Stepwise redesign of a minibinder against a bacterial UspA domain protein

The target was a UspA domain-containing protein from Bacteria, a member of the universal stress protein family. The binder was a minibinder of 63 residues.

Target sequence: MEKRRCTMKVLLAIDDSTCSSSAVESLIKQSRPAETEVLVLHAIESGKLMPISYSYGMGPIFPQDYTAIVQQWRSEGEALAARAVQRLEAAGFKVSSQVEEGDARDVILNCAQSWHPDLILMGSHGRKGLDRFMLGSVSEAITRHAPCSVEVVRTPAVAA

Starting binder sequence: QEYISEYITIDGLEVRLPRPYSYEDGRMYSVDARDENGNVVYRVYYRYDENDNLILRIEKVEQ

In silico complex, binder last:
């Protein structure tokens, strides 16, 4: 006897924040691993390098310097994704990962359009000392434009 | 004891998320985000986990 496709597909968008770590733990607590497939997604926002090169007055960064920085960011992103995969696999989930260059909003929405998740799960960066604004620009854009349900996890404001 | 209210902004709409005086781990609460005419545009579900993380699920109302 075979269980029909009762697999829930979760797109888990992460960075190296505590909010992303909390999103991973939330998924583990709230989902049945045997019925859940997870795609871990990390965006390398390499476009942020261009303003730095022009702001210093030395002219543009040479291509080899740019490539090395992006390679480092990719290596760090792959390690981050691998840790999340290991955590989720240890909890019994079917897990894969993708690390993509681009604007985080576009990376997440494009992945959702192609992979067709039932849920996008992500962390949100809270602003210290302010309880009036909780969503970052990425999570706000995702909640408006996603083709599926979105969950956002915010850690409490750190007092000490 | 109700401690603080959280606020979010969705599509220009500010939504107040009351934090209940007492809550149970995993209990889900909901509020509506309304436009200027009182129409519900989003339904916001929220809960707190044992580490005091806020988990939000935001649904766009199709009508």
């Amino acid at each position: 006897m075979e269980k029909r496709r009762c697999t829930m597909k979760v797109l888990l968008a992460i960075d190296d924040s505590t909010c992303s770590s909390s999103a991973v733990e939330s998924l583990i607590k709230q989902s049945r691993p045997a019925e859940t497939e997870v795609l871990v997604l990390h965006a390398i926002e390499s476009g942020k390098l261009m303003p730095i090169s022009y702001s210093y007055g030395m002219g543009p960064i040479f291509p080899q310097d740019y490539t090395a920085i992006v390679q480092q960011w990719r290596s760090e992103g792959e390690a981050l994704a691998a840790r999340a995969v290991q955590r989720l696999e240890a909890a019994g989930f079917k897990v894969s990962s993708q690390v993509e260059e681009g604007d985080a909003r576009d990376v997440i929405l494009n992945c959702a359009q192609s992979w067709h998740p039932d849920l996008i799960l992500m962390g949100s960066h809270g602003r210290k000392g302010l309880d009036r604004f909780m969503l970052g620009s990425v999570s706000e854009a995702i909640t408006r434009h996603a083709p599926c349900s979105v969950e956002v996890v915010r850690t409490p404001a750190v007092a000490a | 004891q109700e401690y603080i209210s959280e606020y979010i902004t969705i599509d220009g709409l500010e939504v107040r998320l009351p934090r209940p005086y007492s809550y149970e781990d995993g209990r889900m609460y909901s509020v509506d985000a309304r436009d200027e005419n009182g129409n519900v545009v989003y339904r916001v579900y929220y809960r707190y986990d044992e580490n005091d993380n806020l988990i939000l699920r935001i649904e766009k109302v199709e009508q």

In the starting model, the binder's strand 5 paired with the target strand running from Val150 to Arg154. Around that strand lay several charged target residues: Arg132 in a loop, and Lys29 and Arg144 on helices. The binder met them largely with acids: Glu14 paired with Arg132, Glu6 with Arg154 and Glu50 with Lys29, while its Arg47 and Arg57 paired with the target's Glu151. All structures and binding outcomes here were computed, not measured, and only experiments could confirm them. Each variant was built on the best design so far, which at first was the starting design.

1. The first variant carried p.Glu14Leu in strand 2 and p.Asp52Gly at the start of strand 5. It was predicted to bind worse, so the starting design stayed in place. Glu14 had formed a salt bridge with the target's Arg132, and Leu14 made no steady contact. Asp52 had packed against Pro156, which Gly52 only grazed. The lost charge pair probably hurt, since leucine cannot replace it, but the two mutations were not separated.

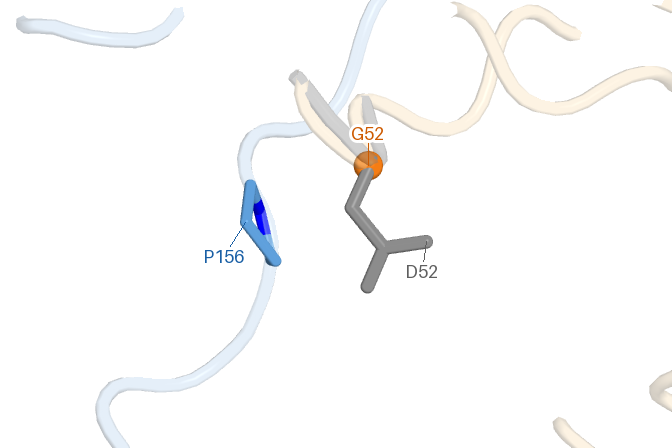
Close-up of p.Asp52Gly, with the old side chain in gray, the new one in orange and the target's Pro156 in blue. In every panel, a dashed line is a polar contact in that particular model; the description keeps to bonds found in a majority of the models.

2. Next came p.Ile8Val in strand 1 and p.Tyr23Ser in a loop. This variant ranked better and became the best design so far. Ile8 had made no steady contact, whereas Val8 packed on the target's Phe133 and Leu135. Residue 23 touched nothing on the target before or after. Binder Arg57 also came to pack on Leu119. A small nonpolar side chain plausibly suits the nonpolar patch at Phe133 and Leu135, though the mutations were tested together.

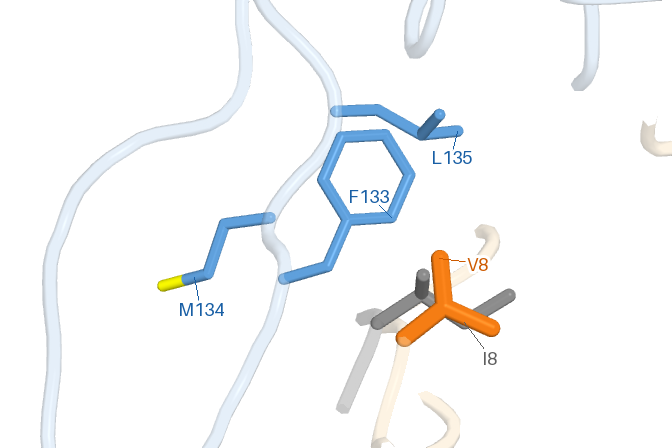
Close-up of p.Ile8Val near the target's Phe133, Met134 and Leu135.

3. This variant combined p.Thr9Ile in strand 1, p.Glu14Ile in strand 2, and p.Asp52Trp and p.Leu54Gln in strand 5. It scored below the best design so far and was dropped. There were gains: Ile9 packed on the target's Phe133 and Met134, Trp52 packed on Pro156, and Gln54 added a hydrogen bond to Arg154. Against them, the salt bridges from Glu14 to Arg132 and from Glu6 to Arg154 disappeared. Losing two charge pairs may have outweighed the new contacts.

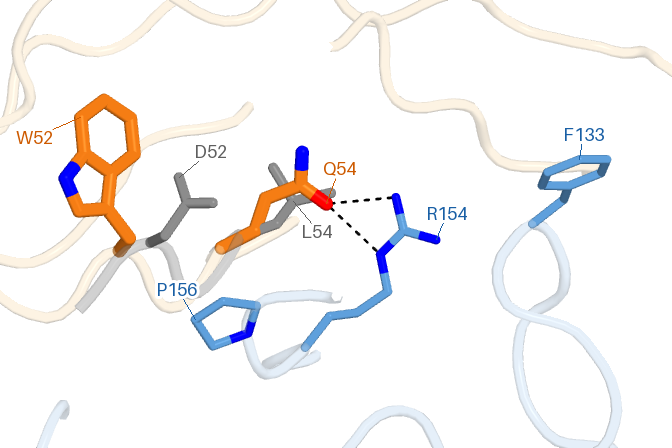
Close-up of p.Leu54Gln and p.Asp52Trp beside the target's Phe133, Arg154 and Pro156.

4. Here p.Glu14Pro in strand 2 was joined by p.Val31Ala in strand 3. The result was a predicted loss, and neither mutation was kept. Pro14 could not form the salt bridge to the target's Arg132, and binder Tyr7 stopped packing on that same arginine. Residue 31 had no steady target contact in either form. New hydrogen bonds, from the backbone of Asp11 to Glu140 and from Arg47 to Gln30, apparently did not compensate for the missing charge.

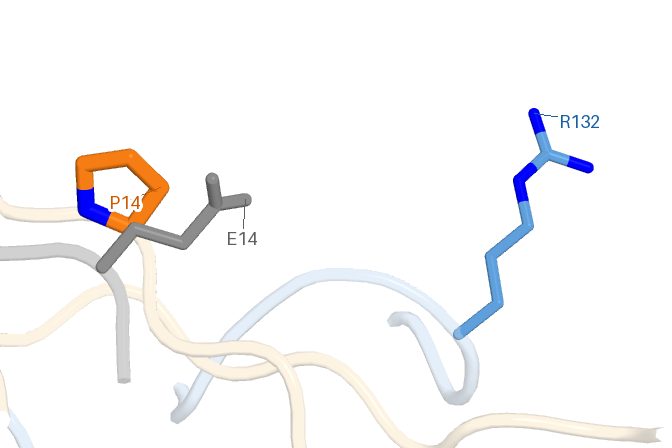
Close-up of p.Glu14Pro near the target's Arg132.

5. The next variant held p.Glu14Phe in strand 2 with p.Leu54Ala, p.Arg57Met and p.Ile58Pro in strand 5. It was predicted to bind far worse and was rejected. Its modelled placement was too uncertain for new contacts to be read. At stake were Glu14's salt bridge with Arg132, Leu54's packing on Arg154, Arg57's salt bridge with Glu151 and Ile58's packing on Thr143. Removing two charged partners probably contributed, but no single mutation can be blamed.

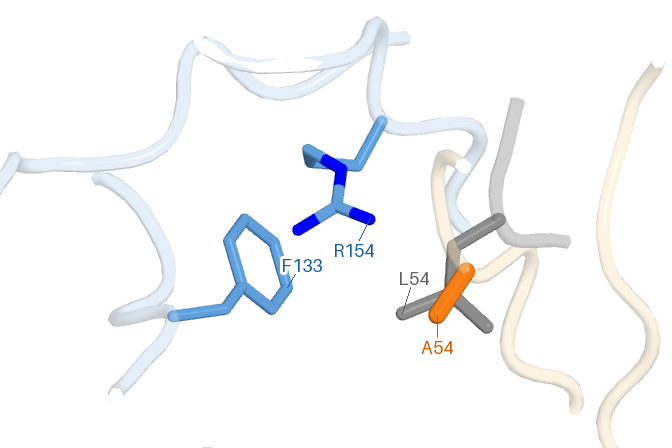
Close-up of p.Leu54Ala, with the variant laid onto the earlier design's pose, near the target's Phe133 and Arg154.

6. Two neighbors in strand 5 changed together: p.Asp52Phe and p.Asn53Gln. The predicted loss was large, and the best design so far was unchanged. Asp52 had only grazed the target's Pro156, while Asn53 had packed on Thr155. The model gave no reliable position for either replacement. Both new side chains are larger, so crowding is a possible cause, though the contacts cannot confirm it.

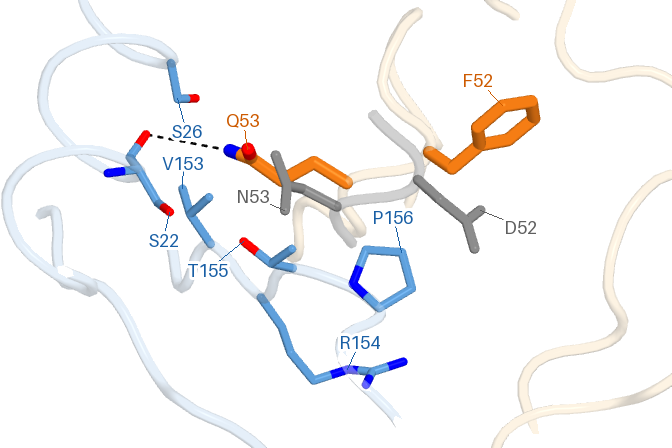
Close-up of p.Asn53Gln and p.Asp52Phe among the target's Ser22, Ser26, Val153, Arg154, Thr155 and Pro156.

7. This variant brought p.Thr9Ala and p.Ile10Leu in strand 1, p.Asp11Val in the following loop, and p.Asp52His in strand 5. It ranked worse and was not carried forward. Val11 still packed on the target's Arg144 but lost the salt bridge that Asp11 had made there, as an uncharged side chain must. Residues 9, 10 and 52 had made only slight contacts and continued to do so. The lost charge pair is the clearest change, not a proven cause.

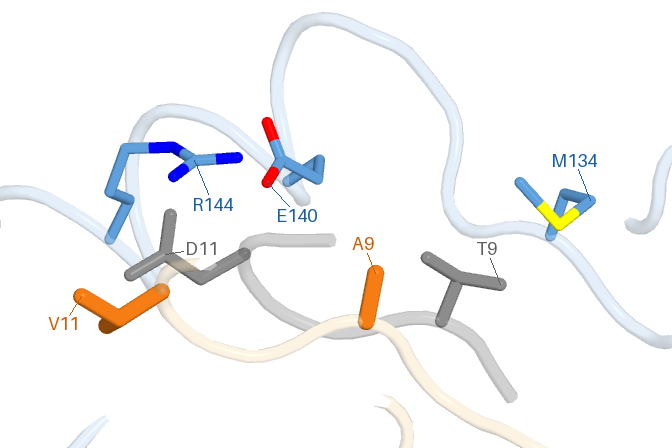
Close-up of p.Thr9Ala and p.Asp11Val near the target's Met134, Glu140 and Arg144.

8. In this variant, p.Asp11Glu in the loop accompanied p.Leu54Phe in strand 5. It scored far below the best design so far, which remained in place. Asp11 had paired with the target's Arg144, and Leu54 had packed on Arg154 while its backbone bonded to that residue's backbone. No dependable new contacts emerged. Glutamate keeps the negative charge, so charge alone does not explain the result; the larger side chains may have fitted poorly.

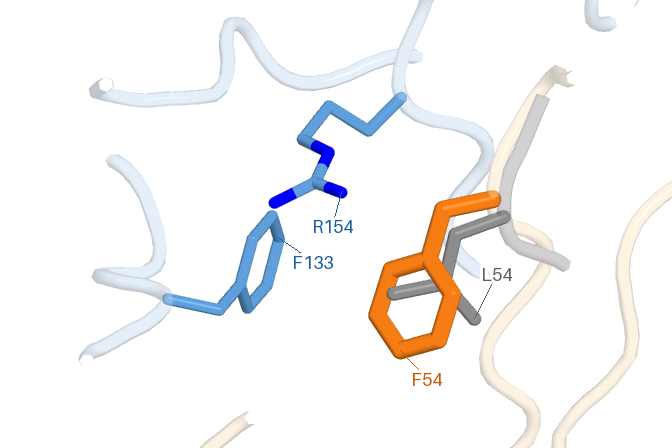
Close-up of p.Leu54Phe near the target's Phe133 and Arg154.

9. Proline was tried again at position 14, as p.Glu14Pro, now with p.Asn51Asp in the loop before strand 5. The pair was predicted to be harmful and was set aside. Asp51 gained a salt bridge with the target's Lys29, a natural match of charges. Yet Glu14's bridge to Arg132 was lost, along with Tyr7's contacts to Arg132 and Phe133. The new charge pair seemingly did not make up for those losses.

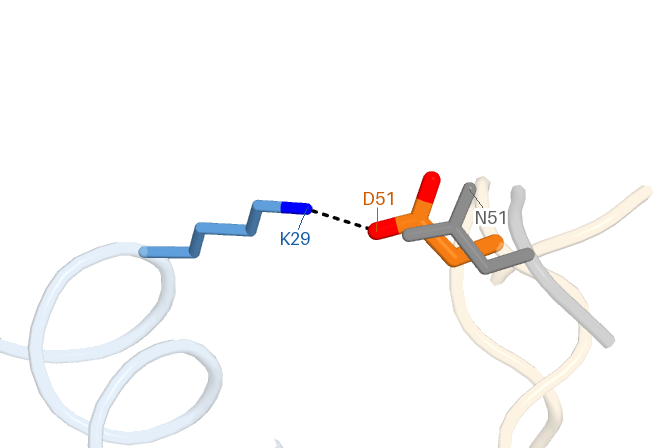
Close-up of p.Asn51Asp near the target's Lys29.

10. Two charged residues were neutralized, through p.Glu6Gln in strand 1 and p.Arg57Ala in strand 5. This was a large predicted loss, and the best design so far stood. Glu6 had formed a salt bridge with the target's Arg154; Arg57 had bridged to Glu151 and packed on Leu119. The variant's pose was too unsettled to show what replaced them. Neither glutamine nor alanine can form a salt bridge, which fits the result without dividing the blame.

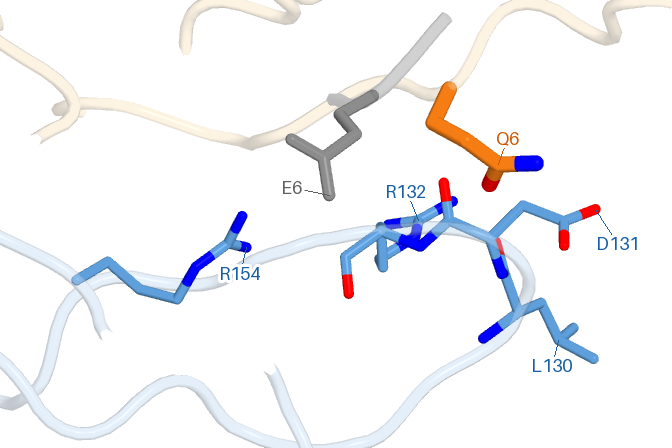
Close-up of p.Glu6Gln, with the variant laid onto the earlier design's pose, near the target's Leu130, Asp131, Arg132 and Arg154.

11. Four mutations came together: p.Ser5Thr in strand 1, p.Asp11Ser in the loop, and p.Arg57Thr and p.Glu59Gln in strand 5. They were predicted to be harmless overall, ranking about level, and were not adopted. Ser11 lost the salt bridge to the target's Arg144 but made a backbone hydrogen bond to Glu140. Thr57 exchanged its salt bridge with Glu151 for a hydrogen bond. Positions 5 and 59 still made only light contact. Retained polar contacts may have cushioned the lost charges.

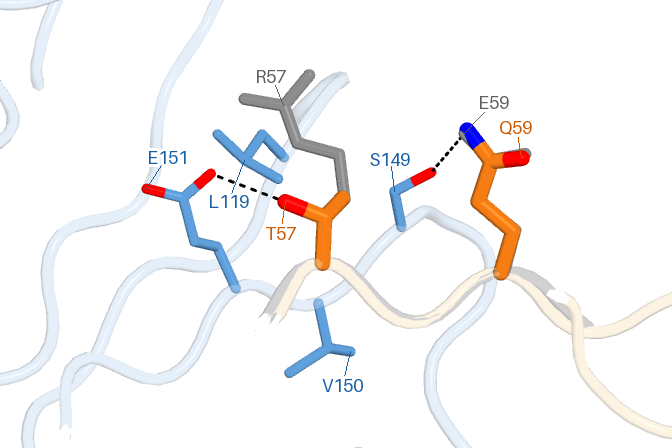
Close-up of p.Arg57Thr and p.Glu59Gln near the target's Leu119, Ser149, Val150 and Glu151.

12. This variant returned position 8 to its original residue with p.Val8Ile in strand 1, and added p.Glu14Thr in strand 2. It was predicted to bind worse, so Val8 and Glu14 were retained. Ile8 gained a backbone pairing with the target's Phe133 but lost the packing on Phe133 and Leu135. Thr14 made no steady contact where Glu14 had bridged to Arg132. Losing nonpolar packing and a charge pair together offers a reasonable explanation.

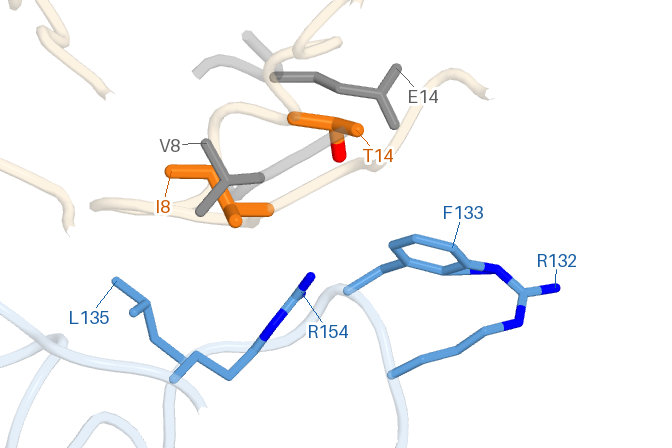
Close-up of p.Val8Ile and p.Glu14Thr near the target's Arg132, Phe133, Leu135 and Arg154.

13. Strand 5 received p.Asn53Asp and p.Leu56Ile. The variant scored below the best design so far and went no further. Asp53 only skimmed the surface where Asn53 had packed on the target's Thr155. Ile56 kept the backbone pairing with Val152 but lost Leu56's packing on Phe133. That weaker nonpolar contact may have mattered, although Asp53 changed at the same time.

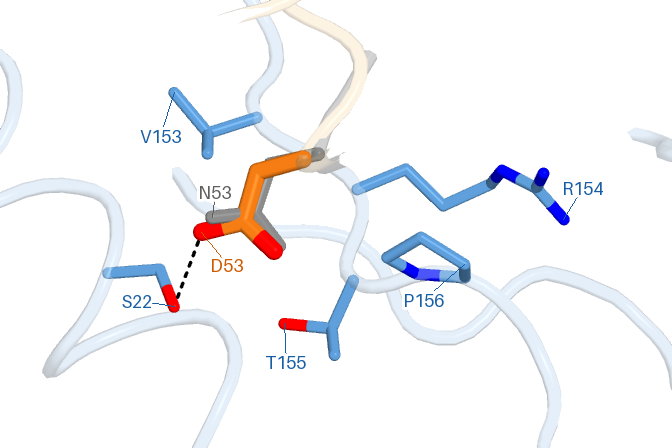
Close-up of p.Asn53Asp among the target's Ser22, Val153, Arg154, Thr155 and Pro156.

14. The same p.Asn53Asp was then paired with p.Leu56Glu. This was predicted to bind far worse, and again nothing was kept. The new contacts could not be read with confidence. With Asp53 common to both variants, the comparison isolates residue 56: glutamate fared worse than isoleucine. A likely reason is that a charged side chain is a poor substitute for a nonpolar one facing the target's Phe133.

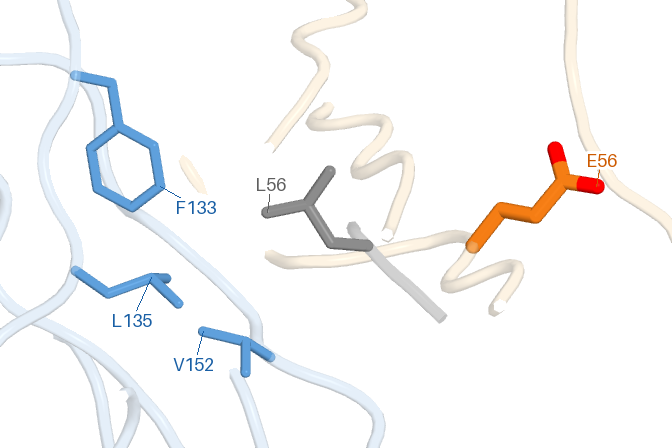
Close-up of p.Leu56Glu, with the variant laid onto the earlier design's pose, near the target's Phe133, Leu135 and Val152.

15. Away from the interface, p.Ser22Asp in a loop was combined with p.Tyr29Phe in strand 3. The variant ranked better and became the best design so far. Neither position made steady contact with the target before or after. The one recorded gain was binder Thr9 packing on the target's Met134. Direct contacts therefore explain little of this predicted improvement.

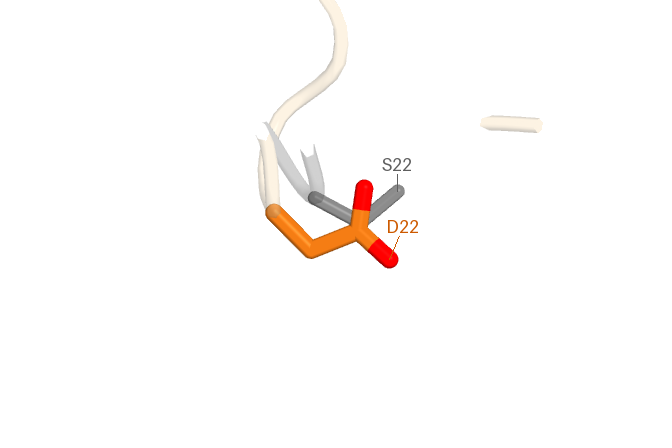
Close-up of p.Ser22Asp, with no target residue close enough to be drawn.

16. The next set was p.Ser5Ala in strand 1, p.Glu50Trp in a loop, and p.Leu54Tyr and p.Arg57Lys in strand 5. It was predicted to be strongly harmful and was discarded. Glu50 had bridged to the target's Lys29, Leu54 had packed on Arg154, and Arg57 had bridged to Glu151. The replacements had no trustworthy pose. Tryptophan cannot supply Glu50's charge, but lysine does keep Arg57's, so lost charge is at most part of the story.

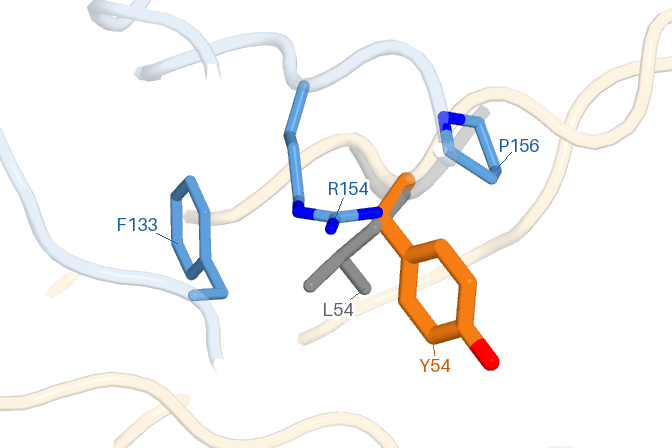
Close-up of p.Leu54Tyr near the target's Phe133, Arg154 and Pro156.

17. This variant joined p.Asp11Lys in the loop, p.Arg47Tyr in strand 4, and p.Leu54Ile and p.Glu59Leu in strand 5. It ranked far worse, leaving the best design so far intact. Asp11 had bridged to the target's Arg144, Arg47 had hydrogen-bonded to Gln30, and Leu54 had packed on Arg154. No firm contacts could be assigned afterward. Lys11 would place like charge near Arg144, a probable penalty, though not one tested alone.

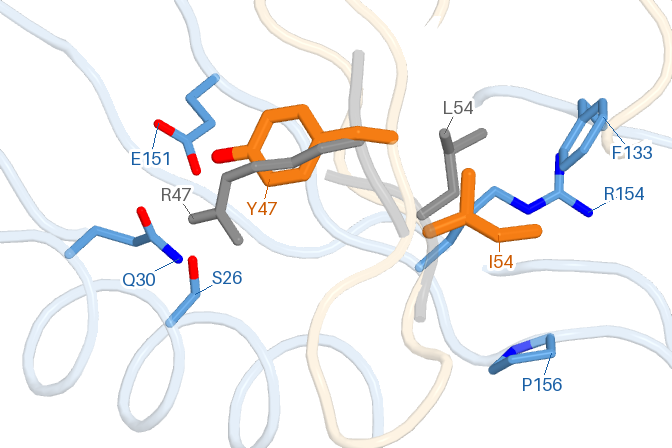
Close-up of p.Leu54Ile and p.Arg47Tyr near the target's Ser26, Gln30, Phe133, Glu151, Arg154 and Pro156.

18. The last variant carried p.Glu2Asn near the start of the chain, p.Ser5Thr in strand 1, p.Asp52Gly in strand 5 and p.Glu62Pro near the end. It was predicted to bind better and was adopted. Residues 2 and 62 had no steady target contact in either form, and Thr5 lost a slight one. Gly52 still brushed the target's Pro156. Thr9 even lost its contacts with Phe133 and Met134, so the contacts do not explain the gain.

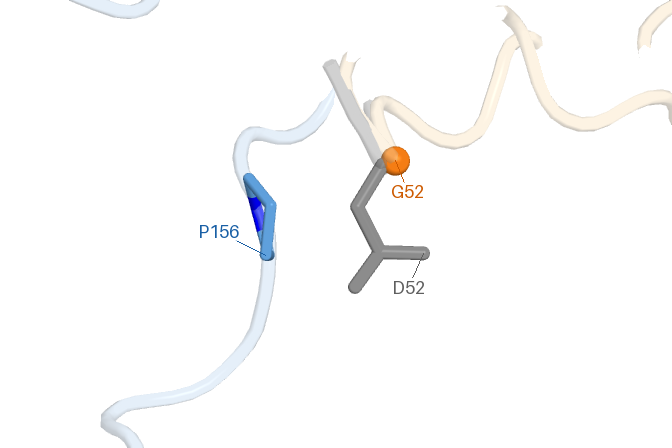
Close-up of p.Asp52Gly near the target's Pro156.

This became the overall best design, predicted to bind far better than the starting one.

Final binder sequence: QNYITEYVTIDGLEVRLPRPYDSEDGRMFSVDARDENGNVVYRVYYRYDENGNLILRIEKVPQ

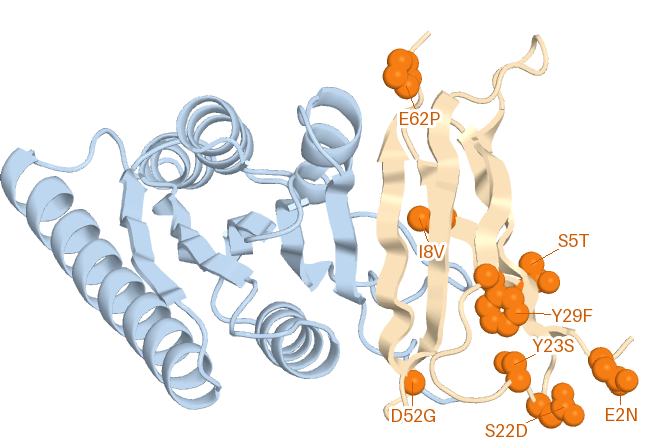
The whole final complex, with the target in pale blue, the binder in pale orange and the side chains that differ from the start as orange spheres.

Overall, the predictions favored a binder that pairs its strand 5 with the target's Val150 to Arg154 and surrounds that pairing with matched charges. In the final model, binder Glu6 met Arg154, Asp11 met Arg144, Glu14 met Arg132 and Glu50 met Lys29, while Arg47 and Arg57 met Glu151. Every replacement of Glu14 came in a variant that ranked worse, always alongside other mutations. Acids are therefore the favored choice opposite the target's basic residues, but not a guarantee: Asp11 also lay close to the target's Glu140, and glutamate at 11 appeared in a much worse variant. Positions 11 and 57 may tolerate small polar residues, since serine and threonine there ranked about level together.

Nonpolar contacts called for close fit. Val8 was favored over isoleucine beside Phe133 and Leu135, though never tested alone. Leu56 suited Phe133, where glutamate was clearly the poorer substitute. Leu54 looked best left alone, as polar, smaller, aromatic and branched replacements all came in losing variants. Position 52 gave mixed evidence: glycine appeared in both a worse and a better variant, while tryptophan, phenylalanine and histidine appeared only in worse ones. The predictions thus advise against bulk beside Pro156, uncharged residues opposite Arg132, and charge against Phe133. Some predicted gains came with mutations far from the target, for reasons the contacts do not reveal.